The target was a C2 domain-containing protein from Oomycota.

Target sequence: MFAVHVTLVKAVDLPSADFNGKSDPYVVFKLGNTTHKSSMIPANLNPEWDPEETFAFISDEPKSAVLDVQVFDHDRISKDDKIGFCNVPLAAFLDKPESEVLMYELELPGAFAKQKRKSAIMLEIKLEKED

Starting minibinder sequence: QSPRLQALFRVEKAATPLLWKMTNEEIDALERAVDAGDSAEVARLILAGWAKYQKVSDEVKSELRELVKRPSFSRILKRLIERVKARRARQ

Structure prediction before any mutation:
Amino acid sequence: MFAVHVTLVKAVDLPSADFNGKSDPYVVFKLGNTTHKSSMIPANLNPEWDPEETFAFISDEPKSAVLDVQVFDHDRISKDDKIGFCNVPLAAFLDKPESEVLMYELELPGAFAKQKRKSAIMLEIKLEKED
Amino acid sequence: QSPRLQALFRVEKAATPLLWKMTNEEIDALERAVDAGDSAEVARLILAGWAKYQKVSDEVKSELRELVKRPSFSRILKRLIERVKARRARQ
Repeated sequence: MFAVHVTLVKAVDLPSADFNGKSDPYVVFKLGNTTHKSSMIPANLNPEWDPEETFAFISDEPKSAVLDVQVFDHDRISKDDKIGFCNVPLAAFLDKPESEVLMYELELPGAFAKQKRKSAIMLEIKLEKED
Repeated sequence: QSPRLQALFRVEKAATPLLWKMTNEEIDALERAVDAGDSAEVARLILAGWAKYQKVSDEVKSELRELVKRPSFSRILKRLIERVKARRARQ
């Protein structure tokens, strides 16, 4: 059994949810049946979480586990839109004594892809075997 | 689910905002205690920090006293300390 720690640092060049150039982003992380949601940062296409936010998961089989990362724009009136996503296989983090802070490219769904942005999210992912 | 990992995550969740509130001197003292493997001093510093900066349940305090003896908790604390120091160095 492994503890999985995901630290959310920042995202860059997120698509705007409207033509006025702003989004209110938050991030949803899913691993297996566990979901964690970050705080929302209003009106920012380059949000930085200060302090950084760390989310803990349990994984029984990290060799085949995939972290689901979804970035949403919060809207008080209508349904929140997914404005970016990626999937991160956890196998790459097995047997790493040091963790690294890395940038992960986001796929932009639907009409957001037309904004031609190079959106990315900065995460630190660490796997630790249960004592 | 593993009860030990759940307890670890509860204590980590309570300790994370504390470390971001601590002064550089408090962070350095905690780092020295972690590096020395001084579990009693680590517990004392975290309990003192909670008393100063935030309210924490008696259950979490009791769990801390057991978890400071675990290598996994020491690794979590060291990683948190490194993140706080790295962020402050950029500012």

All structures and changes in binding reported here were predicted, not measured.

In the first round, the model suggested that P71H left affinity for the target far lower than that of the starting design, the initial template. Pro71, in helix 5 of the binder, had only grazed target Asp131, yet with histidine there the binder could not be placed reliably. So slight a contact did not explain the loss, although the rigid proline may have helped position its neighbours Arg70 and Ser72, both hydrogen-bonded to that aspartate.

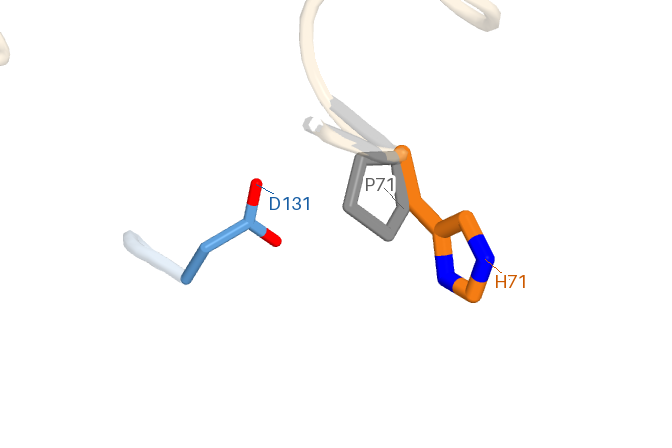
P71H near target Asp131, with the variant laid onto the template's pose, the old side chain in gray, the new one in orange and the target residue in blue. The close-ups each come from a single predicted structure, whose polar contacts are dashed; only those that persist from model to model count as bonds in the text.

Model output for R4N indicated severely impaired binding. Arg4, in binder helix 1, had been at the margin of target Glu130 and Asp131, and the asparagine variant gave no dependable complex. Lost attraction to these acidic residues was a possible factor, but the contacts offered no firm explanation. The template was kept.

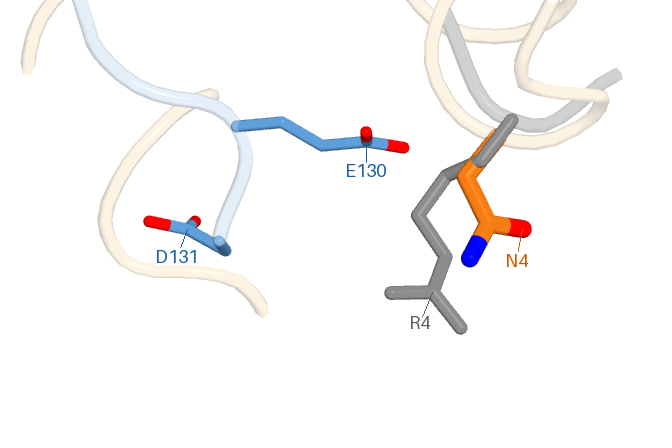
R4N with target Glu130 and Asp131.

The A86R variant showed greatly improved predicted binding and became the template. Neither alanine nor arginine at this helix 5 position held a steady contact with the target. Nearby, however, binder Arg87 began to pack against target Pro51 and binder Arg90 formed a salt bridge with target Asp50, while binder Arg79 lost its hydrogen bond to target His5. The benefit therefore seemed indirect, perhaps arising from a small shift of the helix or from added positive charge near an acidic surface.

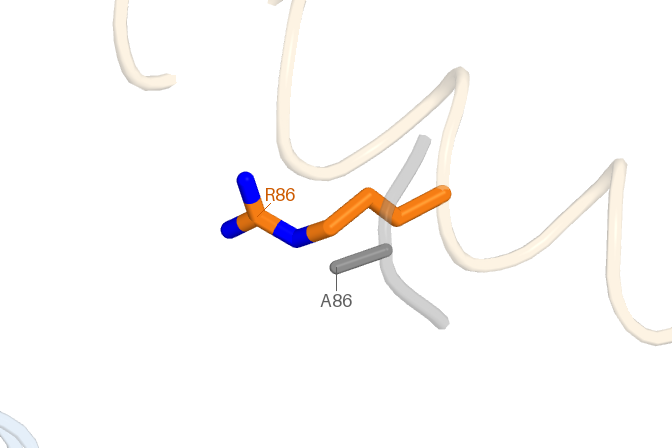
A86R, with no target residue close enough to be drawn.

Upon Q1F, the complex was predicted to form far less readily. Gln1, in the binder's N-terminal loop, had made only glancing contact with target Met1. Phenylalanine might have seemed a good partner for methionine, but the model found no convincing placement for the variant. The contacts did not account for this, and glutamine stayed.

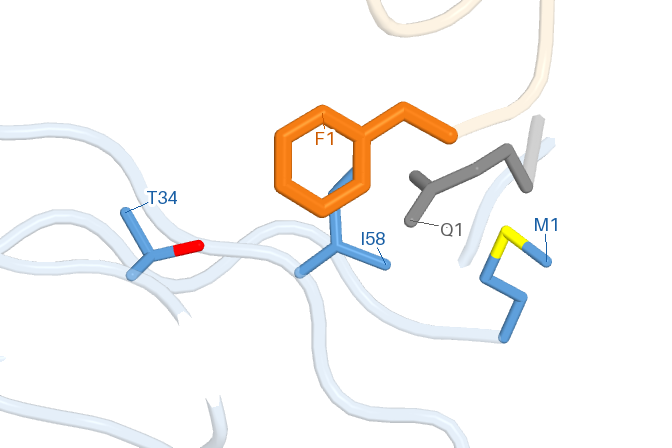
Q1F with target Met1, Thr34 and Ile58.

With I76V, the computed affinity stayed about where it was. Ile76 in binder helix 5 had rested against target His5, whereas valine, one carbon smaller, scarcely reached it. Close packing at this spot apparently contributed little, and the template retained isoleucine.

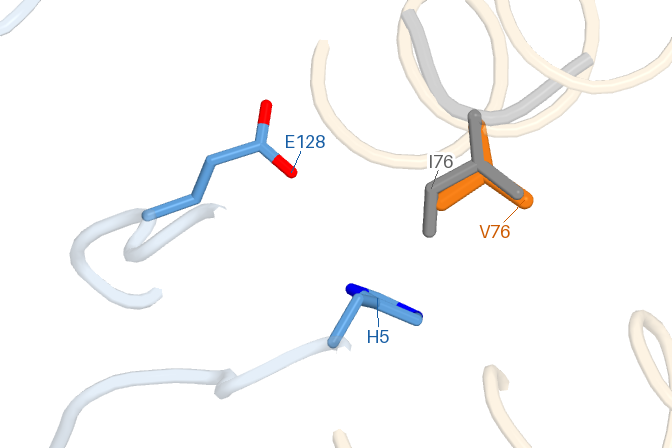
I76V with target His5 and Glu128.

The model suggested that S2N left affinity much lower than before. Ser2, in the binder's N-terminal loop, had packed against target Met1 and hydrogen-bonded to target Glu130, and asparagine preserved only the packing. Binder Ser72 also lost its backbone and side-chain hydrogen bonds to target Asp131. A new salt bridge from binder Arg70 to target Glu130 and packing of binder Arg79 on target Lys126 did not appear to compensate, and the substitution was dropped.

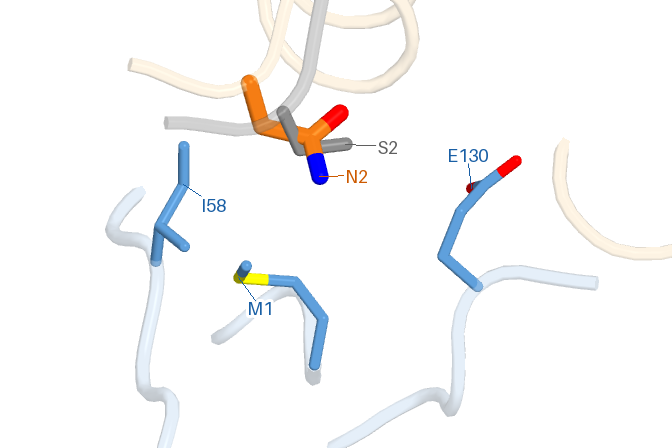
S2N with target Met1, Ile58 and Glu130.

For L80H, the model returned improved binding, and the substitution was carried forward with A86R. Leu80 in binder helix 5 had lacked a steady partner, but histidine packed against Thr54 on a target strand. Its flat, polar ring plausibly suited the partly polar threonine better. Binder Glu12 and Arg79 also gained packing on target His5 and Lys126, respectively, although the salt bridge from binder Arg75 to target Glu128 and the contact of binder Arg87 with target Pro51 were lost.

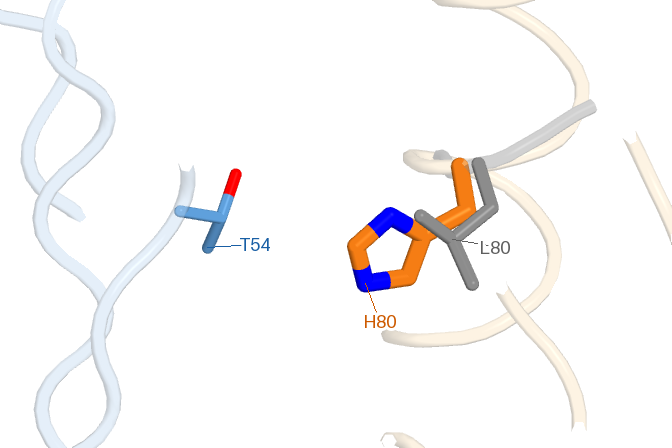
L80H with target Thr54.

The R75L variant showed sharply reduced binding in the prediction and was set aside. In this template, Arg75 of binder helix 5 only skirted target Glu128 and Asp131, but with leucine no reliable binding mode emerged. Because charges attract beyond the range of direct contact, arginine may have complemented this acidic patch in a way that a hydrocarbon side chain could not.

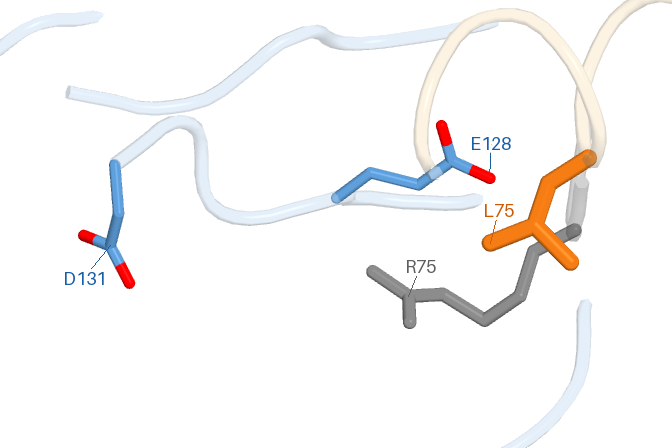
R75L with target Glu128 and Asp131.

Upon L5N, the modelled complex formed much less readily. Leu5 in binder helix 1 had nestled against target Ala3, Ile58 and Glu130, and the variant could not be positioned with confidence. Asparagine probably offered too little nonpolar surface for this largely hydrophobic site, where its amide would also have been costly to remove from water. Leucine was retained.

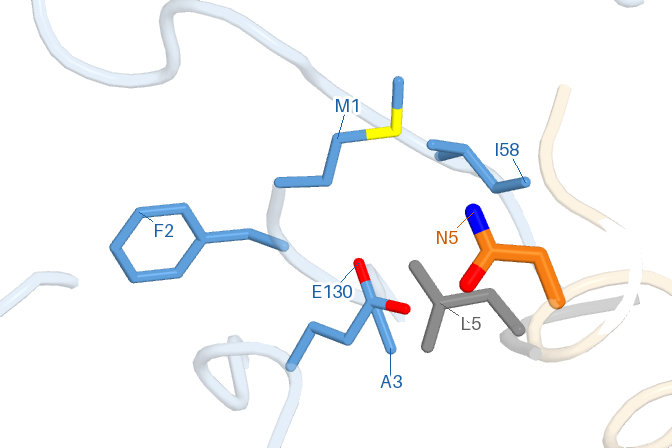
L5N laid onto the template's pose, with target Met1, Phe2, Ala3, Ile58 and Glu130.

With W20Y, the predicted affinity rose, and the substitution joined A86R and L80H in the template. Both tryptophan and tyrosine at this helix 1 position lay against Pro51 in a target loop, a common pairing of an aromatic ring with proline. Binder Arg87 also regained its packing on the same proline. The smaller ring may have preserved the aromatic contact while leaving more room for the arginine.

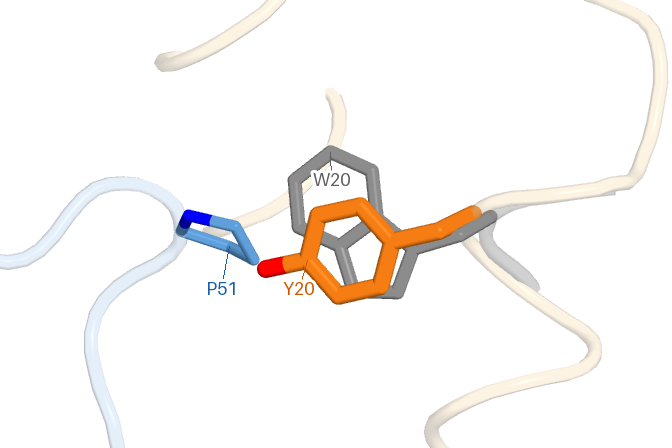
W20Y with target Pro51.

According to the model, R86K left affinity essentially where it was. Binder Arg86 had by then come into faint contact with target Glu124, while lysine had no persistent partner. Their similar performance fitted the idea that this helix 5 position contributed through positive charge more than through a specific contact. The template kept arginine.

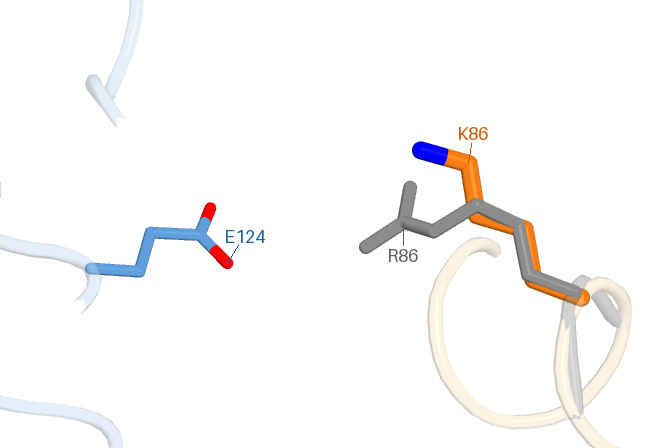
R86K with target Glu124.

Model output for F9Y pointed to greatly impaired binding. Phe9 in binder helix 1 had covered a hydrophobic patch on the target's strands, formed by Ala3, Ala56, Phe57 and Ile58. Tyrosine added only a hydroxyl, yet no trustworthy complex was obtained. The patch probably lacked either the space or a hydrogen-bonding partner for that group, and phenylalanine remained.

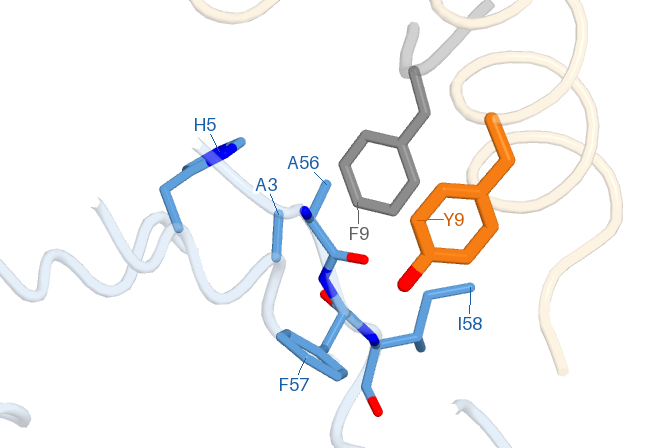
F9Y with target Ala3, His5, Ala56, Phe57 and Ile58.

The E12K variant showed far weaker computed binding and was not adopted. Glu12 in binder helix 1 had both hydrogen-bonded to and packed against target His5, whereas lysine left the binder's position uncertain. Lysine reversed the charge and could not accept a hydrogen bond from the histidine ring, either of which could have undone the pairing.

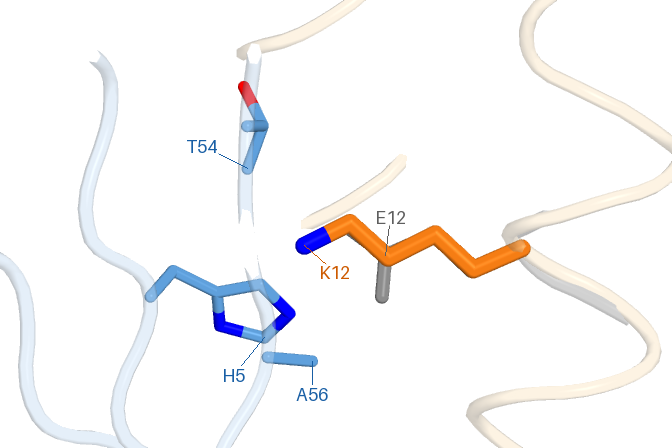
E12K laid onto the template's pose, with target His5, Thr54 and Ala56.

Upon S2L, the complex was expected to form less readily. Like asparagine earlier, leucine in this binder loop maintained packing on target Met1 but gave up the hydrogen bond to target Glu130, which its side chain could not make. Binder Ser72 exchanged its hydrogen bonds to target Asp131 for bonding to Glu130. This rearrangement seemed an inadequate replacement, and serine stayed.

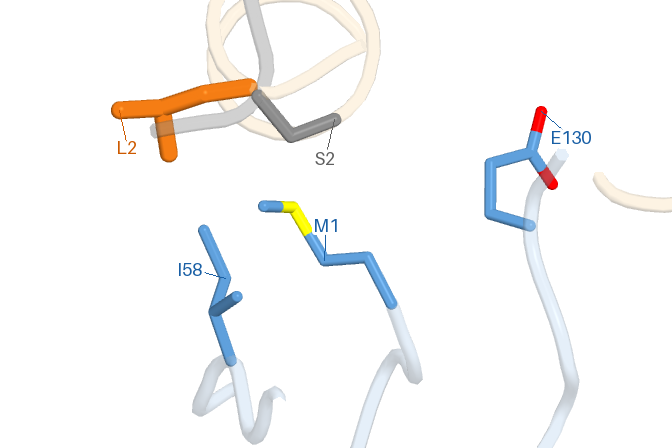
S2L with target Met1, Ile58 and Glu130.

With R79W, the modelled affinity fell. Arg79 in binder helix 5 had lain against target Lys126 and formed a salt bridge with target Glu128. Tryptophan spread across target His5, Thr54, Glu124 and Lys126 and hydrogen-bonded to target Ser99 and Glu124, but the salt bridge was gone. Binder Arg83 gained a hydrogen bond to target Thr54 while losing its hydrogen bond to target Thr7 and its packing on Thr7 and Glu52, and binder Arg75 gained packing on target Glu128. The broader footprint apparently did not repay the lost charge and the disturbance of Arg83, and the template was unchanged.

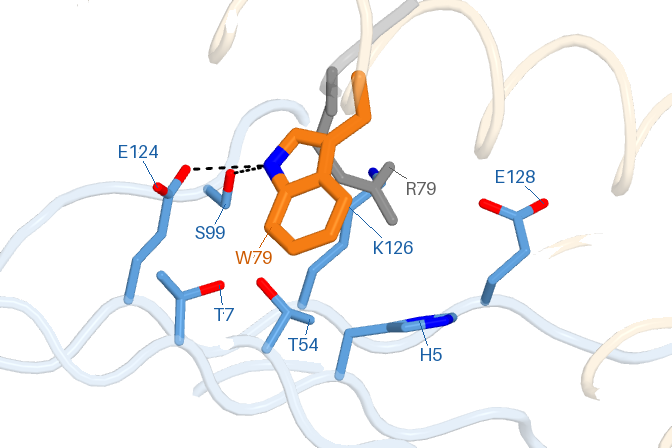
R79W with target His5, Thr7, Thr54, Ser99, Glu124, Lys126 and Glu128.

The model indicated that R87T left affinity lower than before. Arg87 in binder helix 5 had packed against Asp50 and Pro51 in a target loop and formed a salt bridge with the aspartate, whereas threonine hardly reached either residue. Both length and positive charge probably mattered here, and arginine was kept.

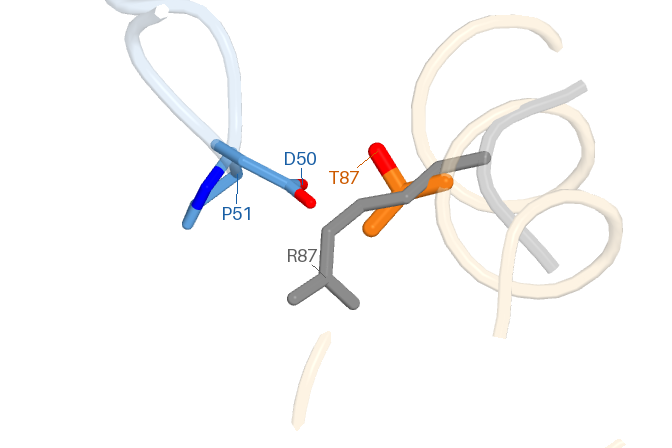
R87T with target Asp50 and Pro51.

For S2N, repeated on the template that now included L80H and W20Y, the model again returned impaired binding, though less severely. Asparagine once more kept the packing on target Met1 and lost the hydrogen bond to target Glu130, which formed a salt bridge with binder Arg70. Binder Ser72 held its contacts this time, leaving the missing bond to Glu130 as the loss common to every substitution of Ser2 and a likely cause. The variant was discarded.

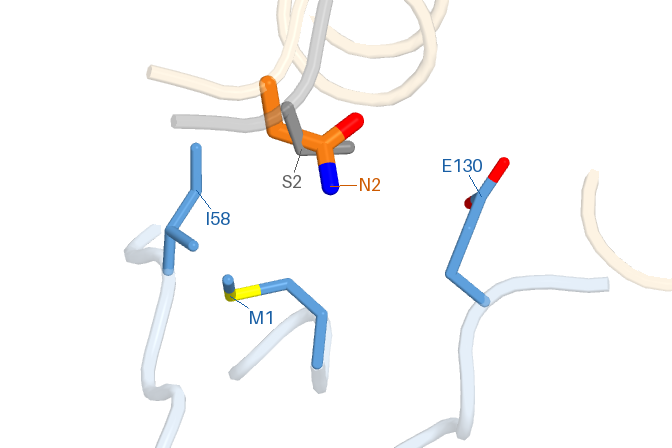
S2N on the later template, with target Met1, Ile58 and Glu130.

The R4H variant showed roughly unchanged predicted binding and did not replace the template. Histidine at this helix 1 position packed against target Glu130, where arginine had only brushed Glu130 and Asp131. Since histidine is mostly uncharged at neutral pH, charge loss alone was an unlikely explanation for the earlier R4N result, although the two rounds used different templates.

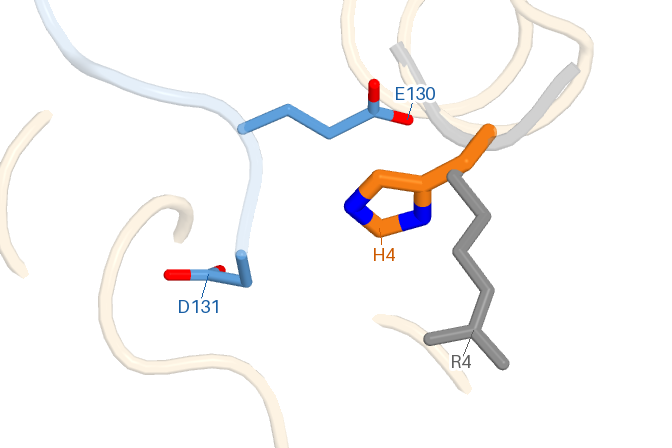
R4H with target Glu130 and Asp131.

The best design of the series carried W20Y, L80H and A86R. Its predicted binding was far better than that of the starting design, and its interface was modelled with confidence.

Final sequence: QSPRLQALFRVEKAATPLLYKMTNEEIDALERAVDAGDSAEVARLILAGWAKYQKVSDEVKSELRELVKRPSFSRILKRHIERVKRRRARQ

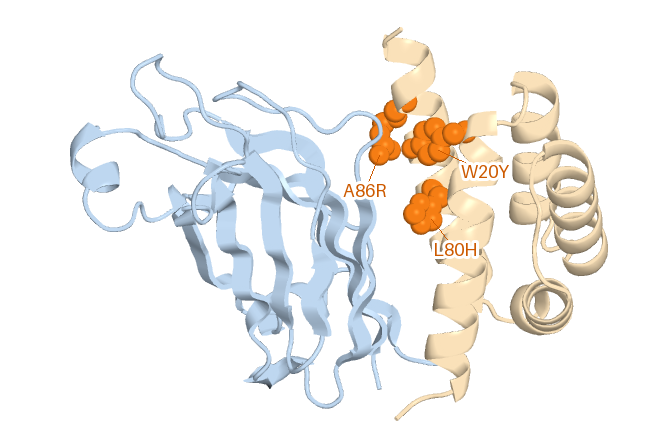
The whole final complex, with the target in pale blue, the binder in pale orange and the substituted side chains Tyr20, His80 and Arg86 as orange spheres.

Overall, the predictions favored a binder that combined a hydrophobic anchor with a positively charged helix. In helix 1, they favored nonpolar Leu5 and Phe9 on the patch around target Ala3 and Ile58, a hydrogen-bond acceptor such as Glu12 facing target His5, and tyrosine over tryptophan at position 20 against target Pro51. At the target's acidic C-terminus, the preferred design used the small hydroxyl side chain of Ser2 to engage Glu130, with Arg70 and Ser72 holding Asp131. In helix 5, it placed His80 on target Thr54 and matched arginines to target carboxylates: Arg75 and Arg79 to Glu128, Arg83 to Glu52 and Glu124, and Arg87 to Asp50. Either arginine or lysine served at binder position 86, and Val76 and His4 were tolerated. The predictions disfavored polar groups at binder positions 5 and 9, charge reversal at 12, larger side chains at 2 and uncharged replacements at 75, 79 and 87. They also penalized Q1F, R4N and P71H, so a residue with little direct contact was not necessarily safe to change.